The nanobody covers a largely greasy, helical face of its target, an acylphosphatase from Rhodobacterales. Acylphosphatases are small enzymes that hydrolyse acyl phosphates. The two chains are given here, and residues are numbered sequentially along each one.

Target, acylphosphatase: MTRAADPDPFRPAGAVPLLITGSLADDGFLDWIRHRAGVLDLQAEIRRLSPTAIRVTVAGPDPLIWAMEAACSLGPAGVLVEDIAREPRQ

Starting nanobody: QVQLVETGGGLVQAGGSLRLSCATSGFLSEEDLFGWYRQAPGKERELVASILDNGFTKYADSVKGRFTISRDNAKNTISLEMNSLKPDDTAVYYCNIFDLDSIKFSNWGQGTQVTVSS

The predicted pose of the binder on its target:
């Protein structure tokens, strides 16, 4: 018997939690982040923590995760990204 | 397509320094993510450092504090200052551009060999 597809959702053990900090209150910024992750073909979970902090957990090839960090540093108009740091595993 | 030429490699003793240079054949946009990569025998090519025109930089943990990437737009060059070199830094070093807009790497050059002796 064969399974037609992998039933597990994409939750890699090495998913990288990024903490983005700055002036991030812009209403469209979360959608912008989601779009960038999508074009990089990264899996992403996005959680706004405050007007100055957003956690983005990304999974995919390391060079594309570096590209995601770089893209976030550019950001759209209306935000100022001051830092992007990889959070330690808990 | 943009052509990239790496120079500056050589043989150096542990603790020594080298400066690598990457000359580009065209103007760079703010969407061009410059990267230095390295590949040691039997290993996969790995990212070492990246830089954007806006000042964003990122380093691999293994080189942080020892290597500095910089960009000279007037000369169309990207440099990697490598200090406190260790034998584990021995590799062929490549520069490359990842275009954040088109989501693709530039063509790879021949690279420049860095050999760190103990």
């Amino acid at each position: 018997m064969t399974r037609a597809a992998d039933p597990d959702p994409f939750r890699p053990a090495g998913a990288v939690p990024l903490l983005i900090t700055g002036s991030l209150a812009d209403d469209g910024f979360l959608d912008w982040i989601r779009h960038r992750a999508g074009v990089l073909d990264l899996q992403a979970e996005i959680r706004r923590l405050s007007p100055t902090a957003i956690r983005v957990t990304v999974a995919g090839p390391d060079p594309l995760i570096w590209a995601m960090e770089a893209a976030c540093s550019l950001g759209p108009a209306g935000v100022l990204v001051e830092d992007i740091a990889r959070e330690p595993r808990q | 397509q943009v052509q990239l030429v790496e120079t500056g490699g050589g043989l150096v003793q542990a603790g020594g320094s080298l400066r690598l240079s990457c000359a580009t054949s065209g103007f760079l946009s703010e969407e061009d993510l410059f990267g230095w990569y390295r590949q040691a025998p039997g290993k996969e090519r790995e990212l070492v450092a990246s830089i954007l025109d806006n000042g964003f930089t990122k380093y691999a943990d293994s080189v942080k504090g020892r290597f500095t990437i910089s960009r000279d737009n007037a000369k169309n060059t990207i440099s990697l200052e490598m200090n406190s070199l260790k034998p584990d830094d021995t590799a062929v070093y490549y520069c490359n551009i990842f275009d954040l807009d088109s989501i693709k790497f530039s063509n790879w050059g021949q690279g420049t060999q860095v050999t760190v002796s103990s």

The centre of the target's surface is a helix carrying W66, A67, E69, A70, A71, S73 and L74, with P63 and L64 at its start. Beside it lies a second helix with R36, V39 and L40, and I84 and R86 sit on strands at the edge. Alanines make the middle low and nonpolar, W66 offers a broad aromatic face, and charge is confined to R36, E69 and R86.

In the starting binder, L33 of CDR1 sat over the target's alanines. CDR2 supplied S50, L52, N54, F56 and K58, and CDR3 supplied F98, L100 and I103. All the structures and outcomes described here were computed, and no experiment has yet checked them.

## Step 1: F56Y and F98Y

F56Y and F98Y were the mutations whose consequences were modelled first, against the starting design as template: predicted binding worsened. In CDR2, F56 lay against the target's E69, A70 and S73; in CDR3, F98 lay against L40, L64 and A67. Both tyrosines kept those same neighbours, so the contacts themselves do not explain the loss. One possibility is that the added hydroxyls suited these mostly nonpolar surroundings poorly. The template stayed as it was.

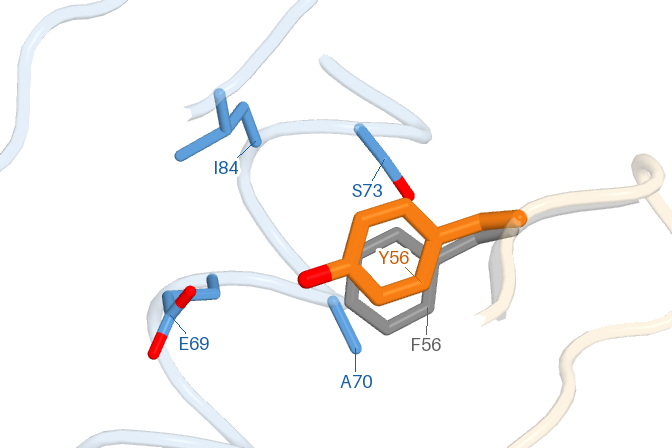
The F56Y mutation, with the old side chain in gray, the new one in orange and the target's E69, A70, S73 and I84 in blue. In every panel, a dashed line is a polar contact in that particular model; the description keeps to bonds found in a majority of the models.

## Step 2: L33K and Y59F

For L33K and Y59F, the model expected binding to fall a long way. L33, in CDR1, had packed against the target's A67 and A70, while Y59, in CDR2, only grazed W66. The model gave no placement of the variant that could be trusted, so its new contacts cannot be read. A likely contributor is the lysine, which put a positive charge where a greasy side chain had met two alanines. The starting design remained the template.

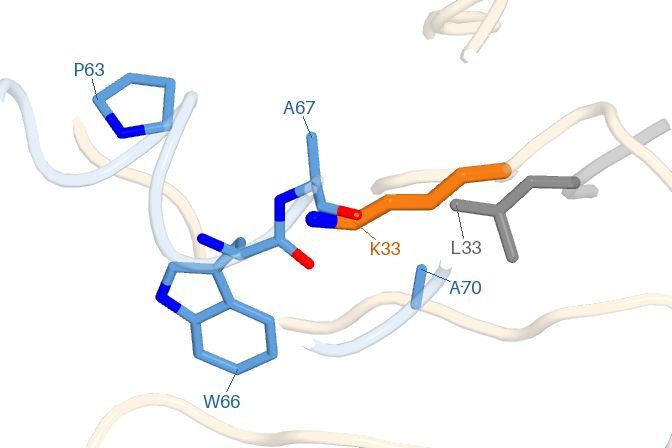
The L33K mutation near the target's P63, W66, A67 and A70.

## Step 3: E30D and L100A

With E30D and L100A, predicted affinity went sharply down. E30, in CDR1, had only a marginal contact with the target's L74. L100, in CDR3, did more: its side chain packed on A67, A70 and A71, and its backbone hydrogen-bonded to R36. The modelled complex was too uncertain to show what replaced these contacts. Alanine is much smaller than leucine, so lost packing probably mattered, though the two mutations were not separated. The template did not change.

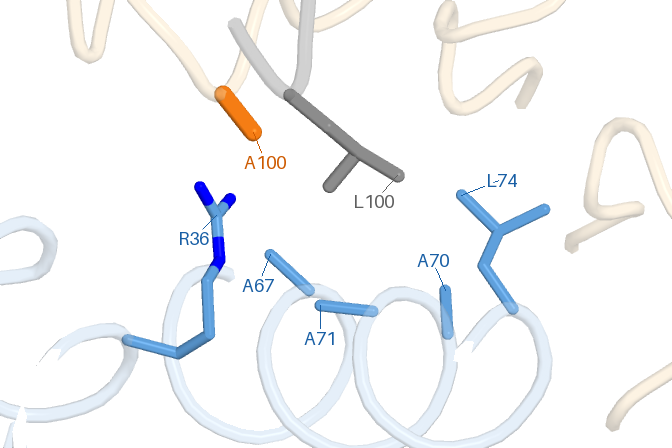
The L100A mutation laid onto the template's pose, with the target's R36, A67, A70, A71 and L74.

## Step 4: I103T and F105Y

For the binder in complex with the target, the I103T and F105Y variant was predicted to be an affinity-enhancing change. Both positions are in CDR3. I103 had packed on the target's V39 and L40, and T103 did the same; position 105 stayed at the fringe, just reaching P63 before and after. With the contacts unaltered, the model offers no visible reason for the gain, nor any way to divide it between the two. This variant, with T103 and Y105, became the new template.

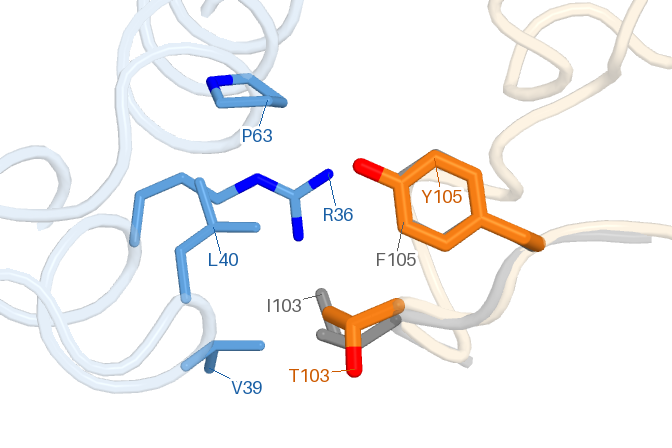
The I103T and F105Y mutations near the target's R36, V39, L40 and P63.

## Step 5: L52Y and F98L

Here L52Y and F98L lowered predicted binding severely. L52, in CDR2, had packed on the target's A70 and L74, and F98 on L40, L64 and A67. No dependable pose emerged for the pair. Both replacements can make nonpolar contacts, so loss of greasiness alone is a poor explanation; the changes in size and shape may have disturbed the fit. The template from step 4 was kept.

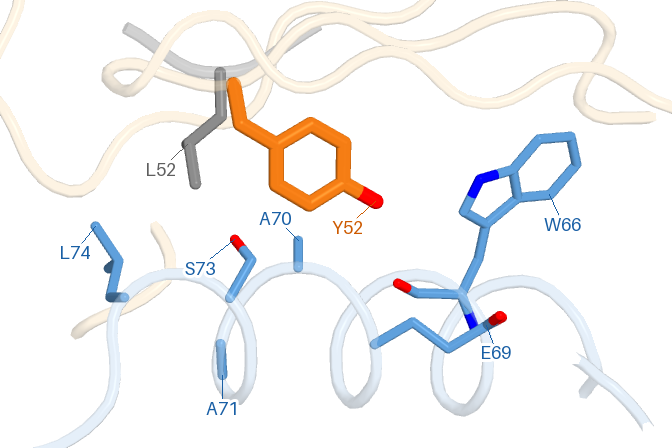
The L52Y mutation laid onto the template's pose, with the target's W66, E69, A70, A71, S73 and L74.

## Step 6: E31Q, L33I and L52P

Adding E31Q, L33I and L52P to the binder was expected to make binding much weaker. E31, in CDR1, lay at the margin near the target's L74, whereas L33 packed on A67 and A70, and L52 on A70 and L74. The variant's position on the target was left unresolved. Proline restricts the backbone, which may have upset CDR2, but isoleucine also altered the side chain's shape at 33, and the step cannot apportion the damage. The same template went forward.

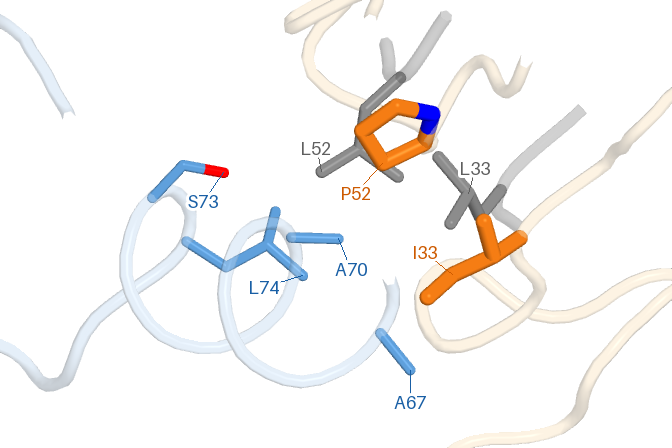
The L52P and L33I mutations near the target's A67, A70, S73 and L74.

## Step 7: E31A and F98E

E31A and F98E were the mutations modelled next, and predicted binding worsened drastically. E31 was peripheral, close to the target's L74. F98 was far more engaged, lying against L40, L64 and A67. The model could not place the variant reliably. Glutamate at 98 would bring a negative charge to a nonpolar pocket, a plausible main cause, though E31A was never tried without it. The template was retained.

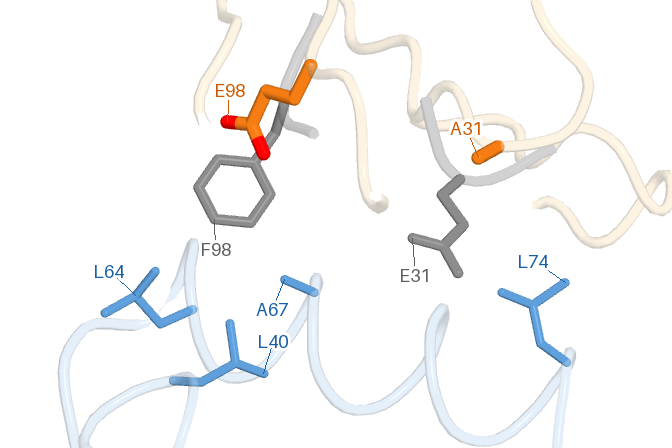
The F98E and E31A mutations laid onto the template's pose, with the target's L40, L64, A67 and L74.

## Step 8: L33N and S50N

For L33N and S50N, the model expected binding to fall heavily. L33 had covered the target's A67 and A70, and S50, in CDR2, had packed on W66. Once both were asparagine, the complex no longer had a believable arrangement. At 33, a polar amide replaced a greasy side chain over alanines, which probably hurt; at 50, the larger side chain may have crowded W66. The template was unchanged.

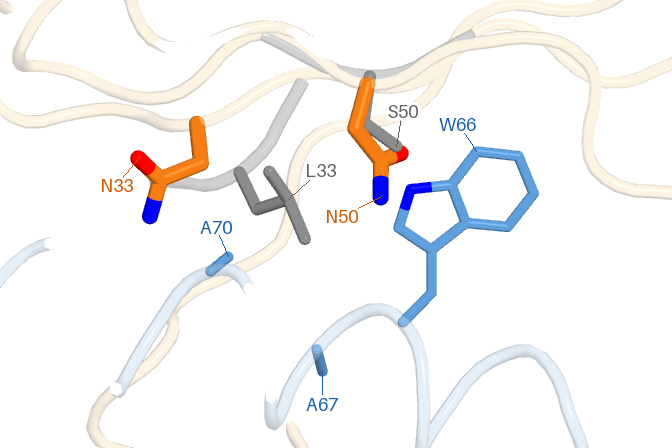
The L33N and S50N mutations laid onto the template's pose, with the target's W66, A67 and A70.

## Step 9: L33R and L100F

With L33R and L100F, predicted affinity again went far down. L33 had packed on the target's A67 and A70. L100 had packed on the same two alanines while its backbone hydrogen-bonded to R36. The variant's contacts could not be read with any confidence. Arginine brought charge to a nonpolar patch, and phenylalanine brought bulk; either could have contributed. The template still stood.

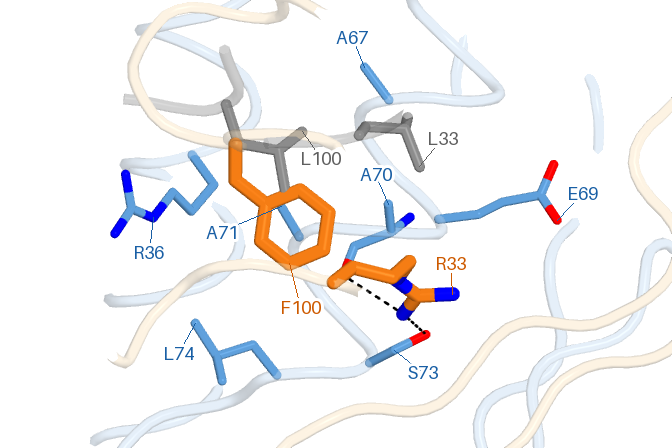
The L100F and L33R mutations near the target's R36, A67, E69, A70, A71, S73 and L74.

## Step 10: E30D and L33M

For the binder in complex with the target, the E30D and L33M variant was predicted to be an affinity-reducing change. This time the pose could be read. D30 kept only a slight touch on the target's L74, while M33 held A70 but exchanged A67 for W66. Elsewhere the binder gained a hydrogen bond from S50 to W66 and a salt bridge from D101 to R36. It lost a hydrogen bond from N54 to S73 and the packing of F56 on E69 and A70. The CDR2 losses may have outweighed the new polar contacts. The template was kept.

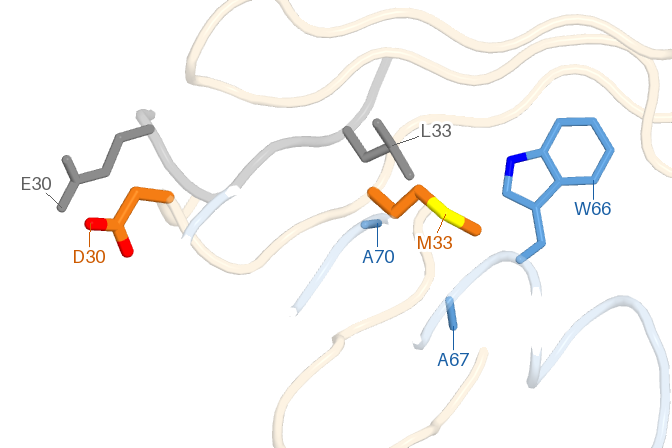
The L33M and E30D mutations near the target's W66, A67 and A70.

## Step 11: L52W and F56Q

Here L52W and F56Q lowered predicted binding by a large margin. In CDR2, L52 had packed on the target's A70 and L74, and its neighbour F56 on E69, A70 and S73. What the new side chains touched is unknown, because the modelled placement was unreliable. Tryptophan is much bulkier than leucine, and glutamine gives up an aromatic ring for a polar amide; either change could have spoiled this part of the loop. The template held.

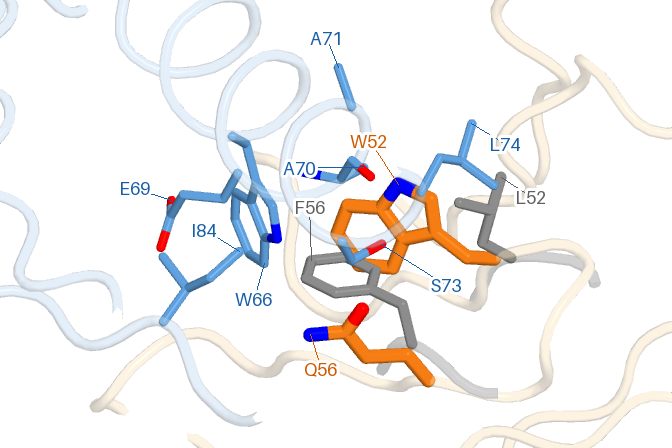
The L52W and F56Q mutations laid onto the template's pose, with the target's W66, E69, A70, A71, S73, L74 and I84.

## Step 12: L33Q and S50G

Adding L33Q and S50G to the binder was expected to make binding much weaker. L33 had sat on the target's A67 and A70, and S50 on W66. The model reached no firm view of how the variant docked. Glutamine is polar where leucine was greasy, and glycine leaves no side chain to meet W66, so support may have gone from both places. The template was not replaced.

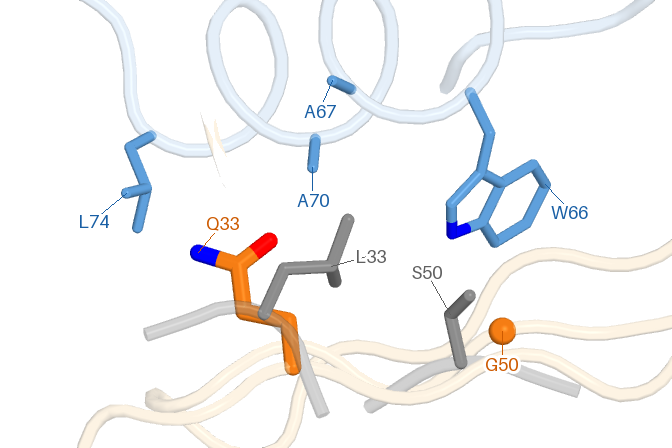
The L33Q and S50G mutations near the target's W66, A67, A70 and L74.

## Step 13: N54H and T103M

N54H and T103M were the mutations tested next, and predicted binding worsened greatly. N54, in CDR2, had hydrogen-bonded to the target's S73, including its backbone, and had packed on L74. H54 kept no lasting contact with the target. M103 still packed on V39 and L40, and L47, in the binder's framework, picked up P63. Loss of the S73 hydrogen bonds is the clearest candidate cause, though the larger side chain at 103 may also have counted. The template remained.

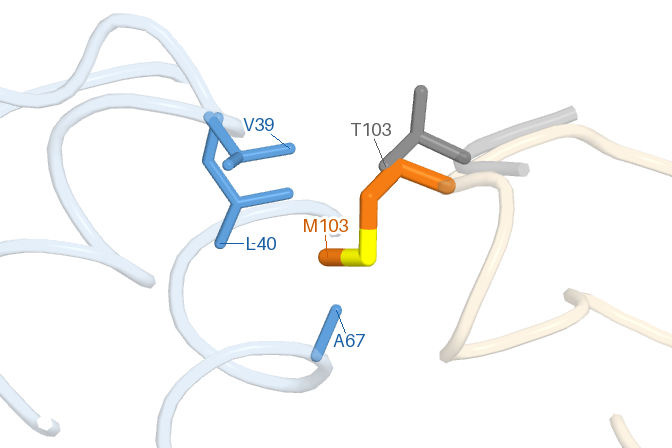
The T103M mutation near the target's V39, L40 and A67.

## Step 14: L33G, S50T and F98L

For L33G, S50T and F98L, the model expected binding to fall steeply. The three positions had covered the target's A67 and A70, its W66, and its L40, L64 and A67, respectively. The predicted complex was too poorly defined to compare contact by contact. Glycine removed the side chain at 33 and leucine removed the ring at 98, so reduced packing is a reasonable inference. How much S50T mattered cannot be told. The template from step 4 continued.

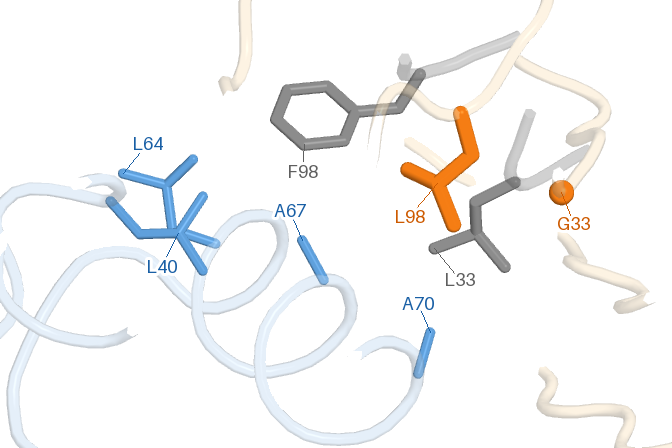
The F98L and L33G mutations near the target's L40, L64, A67 and A70.

## Step 15: D32S, D53L and K58R

With D32S, D53L and K58R, predicted affinity went up. Positions 32, in CDR1, and 53, in CDR2, had no lasting contact with the target before or after. K58 had packed on W66 and E69 and formed a salt bridge with E69, despite the nearby positive charge of R86. R58 kept all of this and also packed on R86. F56 gained I84 and A60 gained W66, while N54 lost its packing on L74 and L100 its backbone hydrogen bond to R36. Arginine's larger side chain may have helped, but the three mutations came together. This variant became the new template.

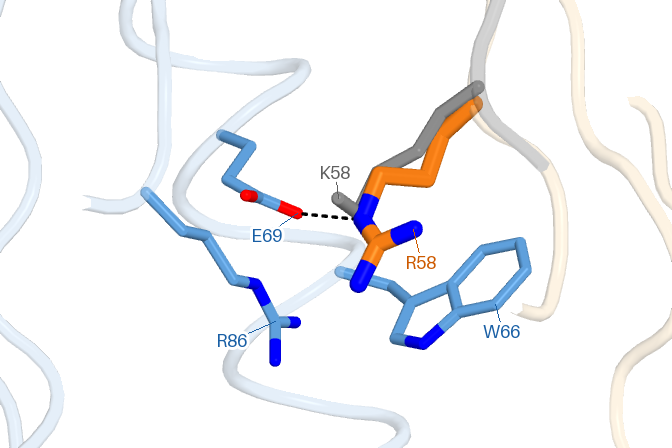
The K58R mutation near the target's W66, E69 and R86.

## Step 16: F98Y and L100I

For the binder in complex with the target, the F98Y and L100I variant was predicted to be a strongly affinity-reducing change. F98 had packed on the target's L40, L64 and A67, and L100 on A67, A70 and A71. No pose could be relied on afterwards. Isoleucine is as greasy as leucine but branches differently, and tyrosine adds a polar hydroxyl, so a disturbed fit is plausible at either position. The template from step 15 was kept.

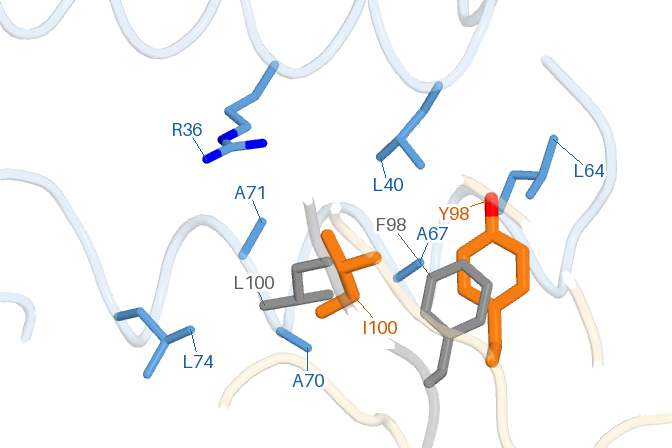
The L100I and F98Y mutations near the target's R36, L40, L64, A67, A70, A71 and L74.

## Step 17: F56H and R58I

Here F56H and R58I lowered predicted binding profoundly. F56 had packed on the target's E69, A70, S73 and I84. R58 had packed on W66, E69 and R86 while holding its salt bridge to E69. The variant's docking was left in doubt. Isoleucine has no charge with which to pair with E69, a likely part of the loss, although histidine had also replaced a greasier ring next door. The template was unchanged.

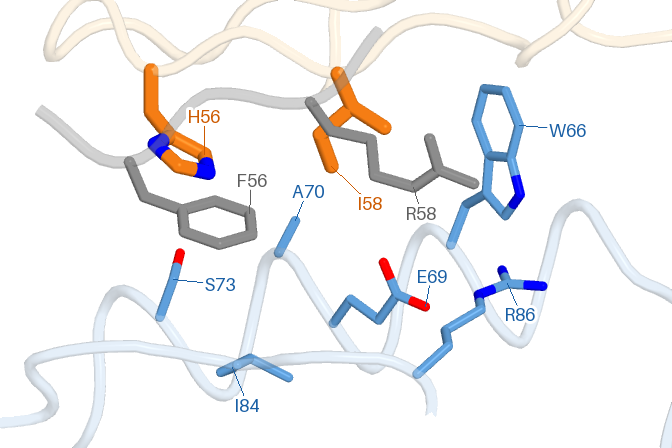
The R58I and F56H mutations near the target's W66, E69, A70, S73, I84 and R86.

## Step 18: L52Q, F56W and T103F

Adding L52Q, F56W and T103F to the binder was expected to make binding far weaker. L52 had packed on the target's A70 and L74, F56 on E69, A70, S73 and I84, and T103 on V39 and L40. The model could not say with assurance where the variant sat. Glutamine brought polarity to a nonpolar contact, while the two aromatic replacements added bulk; any of these could have contributed. The template was carried on.

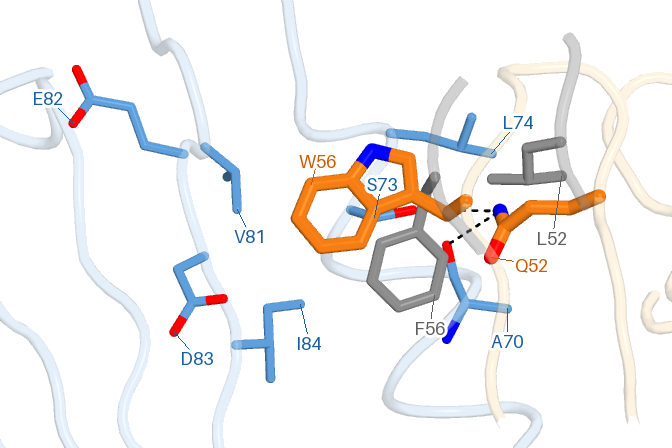
The F56W and L52Q mutations near the target's A70, S73, L74, V81, E82, D83 and I84.

## Step 19: D99N and T103A

D99N and T103A were the last mutations modelled, and predicted binding improved. Position 99, in CDR3, had no lasting contact with the target in either version. T103 had packed on V39 and L40, whereas A103 only brushed them. The gain therefore came with less contact, not more, and the contacts do not explain it. Nor can it be assigned to one mutation. The variant replaced its template.

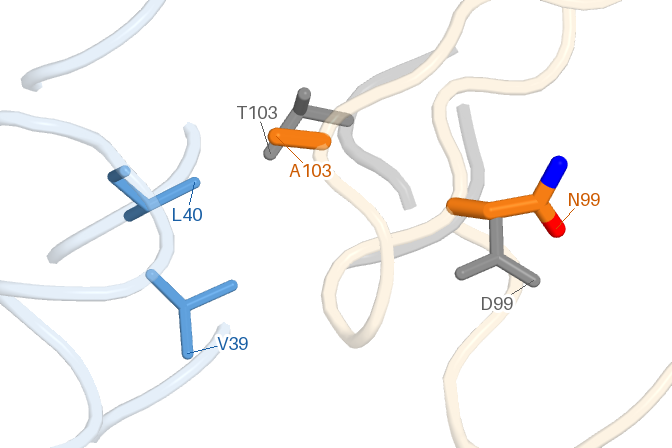
The T103A and D99N mutations near the target's V39 and L40.

## The final design

The step 19 variant was the overall best, predicted to bind far better than the starting design. It carried D32S, D53L, K58R, D99N, I103A and F105Y.

Final nanobody: QVQLVETGGGLVQAGGSLRLSCATSGFLSEESLFGWYRQAPGKERELVASILLNGFTRYADSVKGRFTISRDNAKNTISLEMNSLKPDDTAVYYCNIFNLDSAKYSNWGQGTQVTVSS

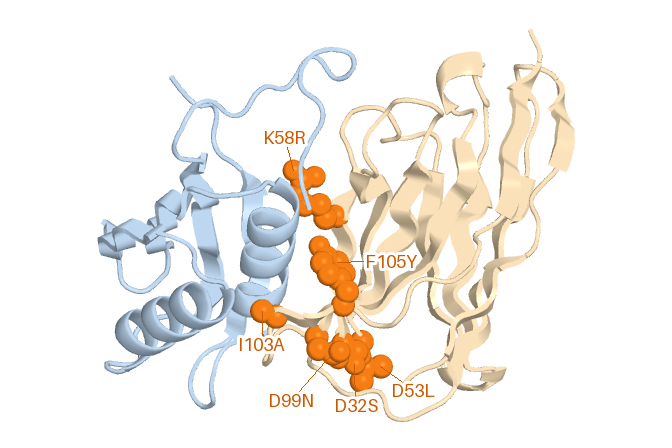
The whole final complex, with the target in pale blue, the binder in pale orange and the side chains that differ from the start as orange spheres.

## What this target favors in a binder

The predictions favor a greasy core over the target's alanine-rich helix. In the binder, L33, L52 and L100 filled it, and no replacement tried at any of them went forward, whether polar, smaller, bulkier or merely reshaped. F56 and F98 formed the aromatic part, and even tyrosine at both was predicted to be worse. Since every step combined mutations, the share owed to any one position remains uncertain.

Around that core, the predictions favor a small serine at 50 against W66, and asparagine at 54 to hydrogen-bond with S73. At 58 they favor a long, positively charged side chain that can pair with E69; arginine appeared in an improved design, and isoleucine in a much weaker one. At 103, near V39 and L40, threonine and then alanine accompanied gains, while methionine and phenylalanine accompanied large losses, so a small residue looks the safer choice.

What to avoid, on this evidence, is charge or polarity over A67 and A70, extra bulk in the central loops, and loss of the partners for S73 and E69. Positions with little or no target contact, such as 32, 53, 99 and 105, appeared among the improved designs and seem more open to change, though none was tested alone.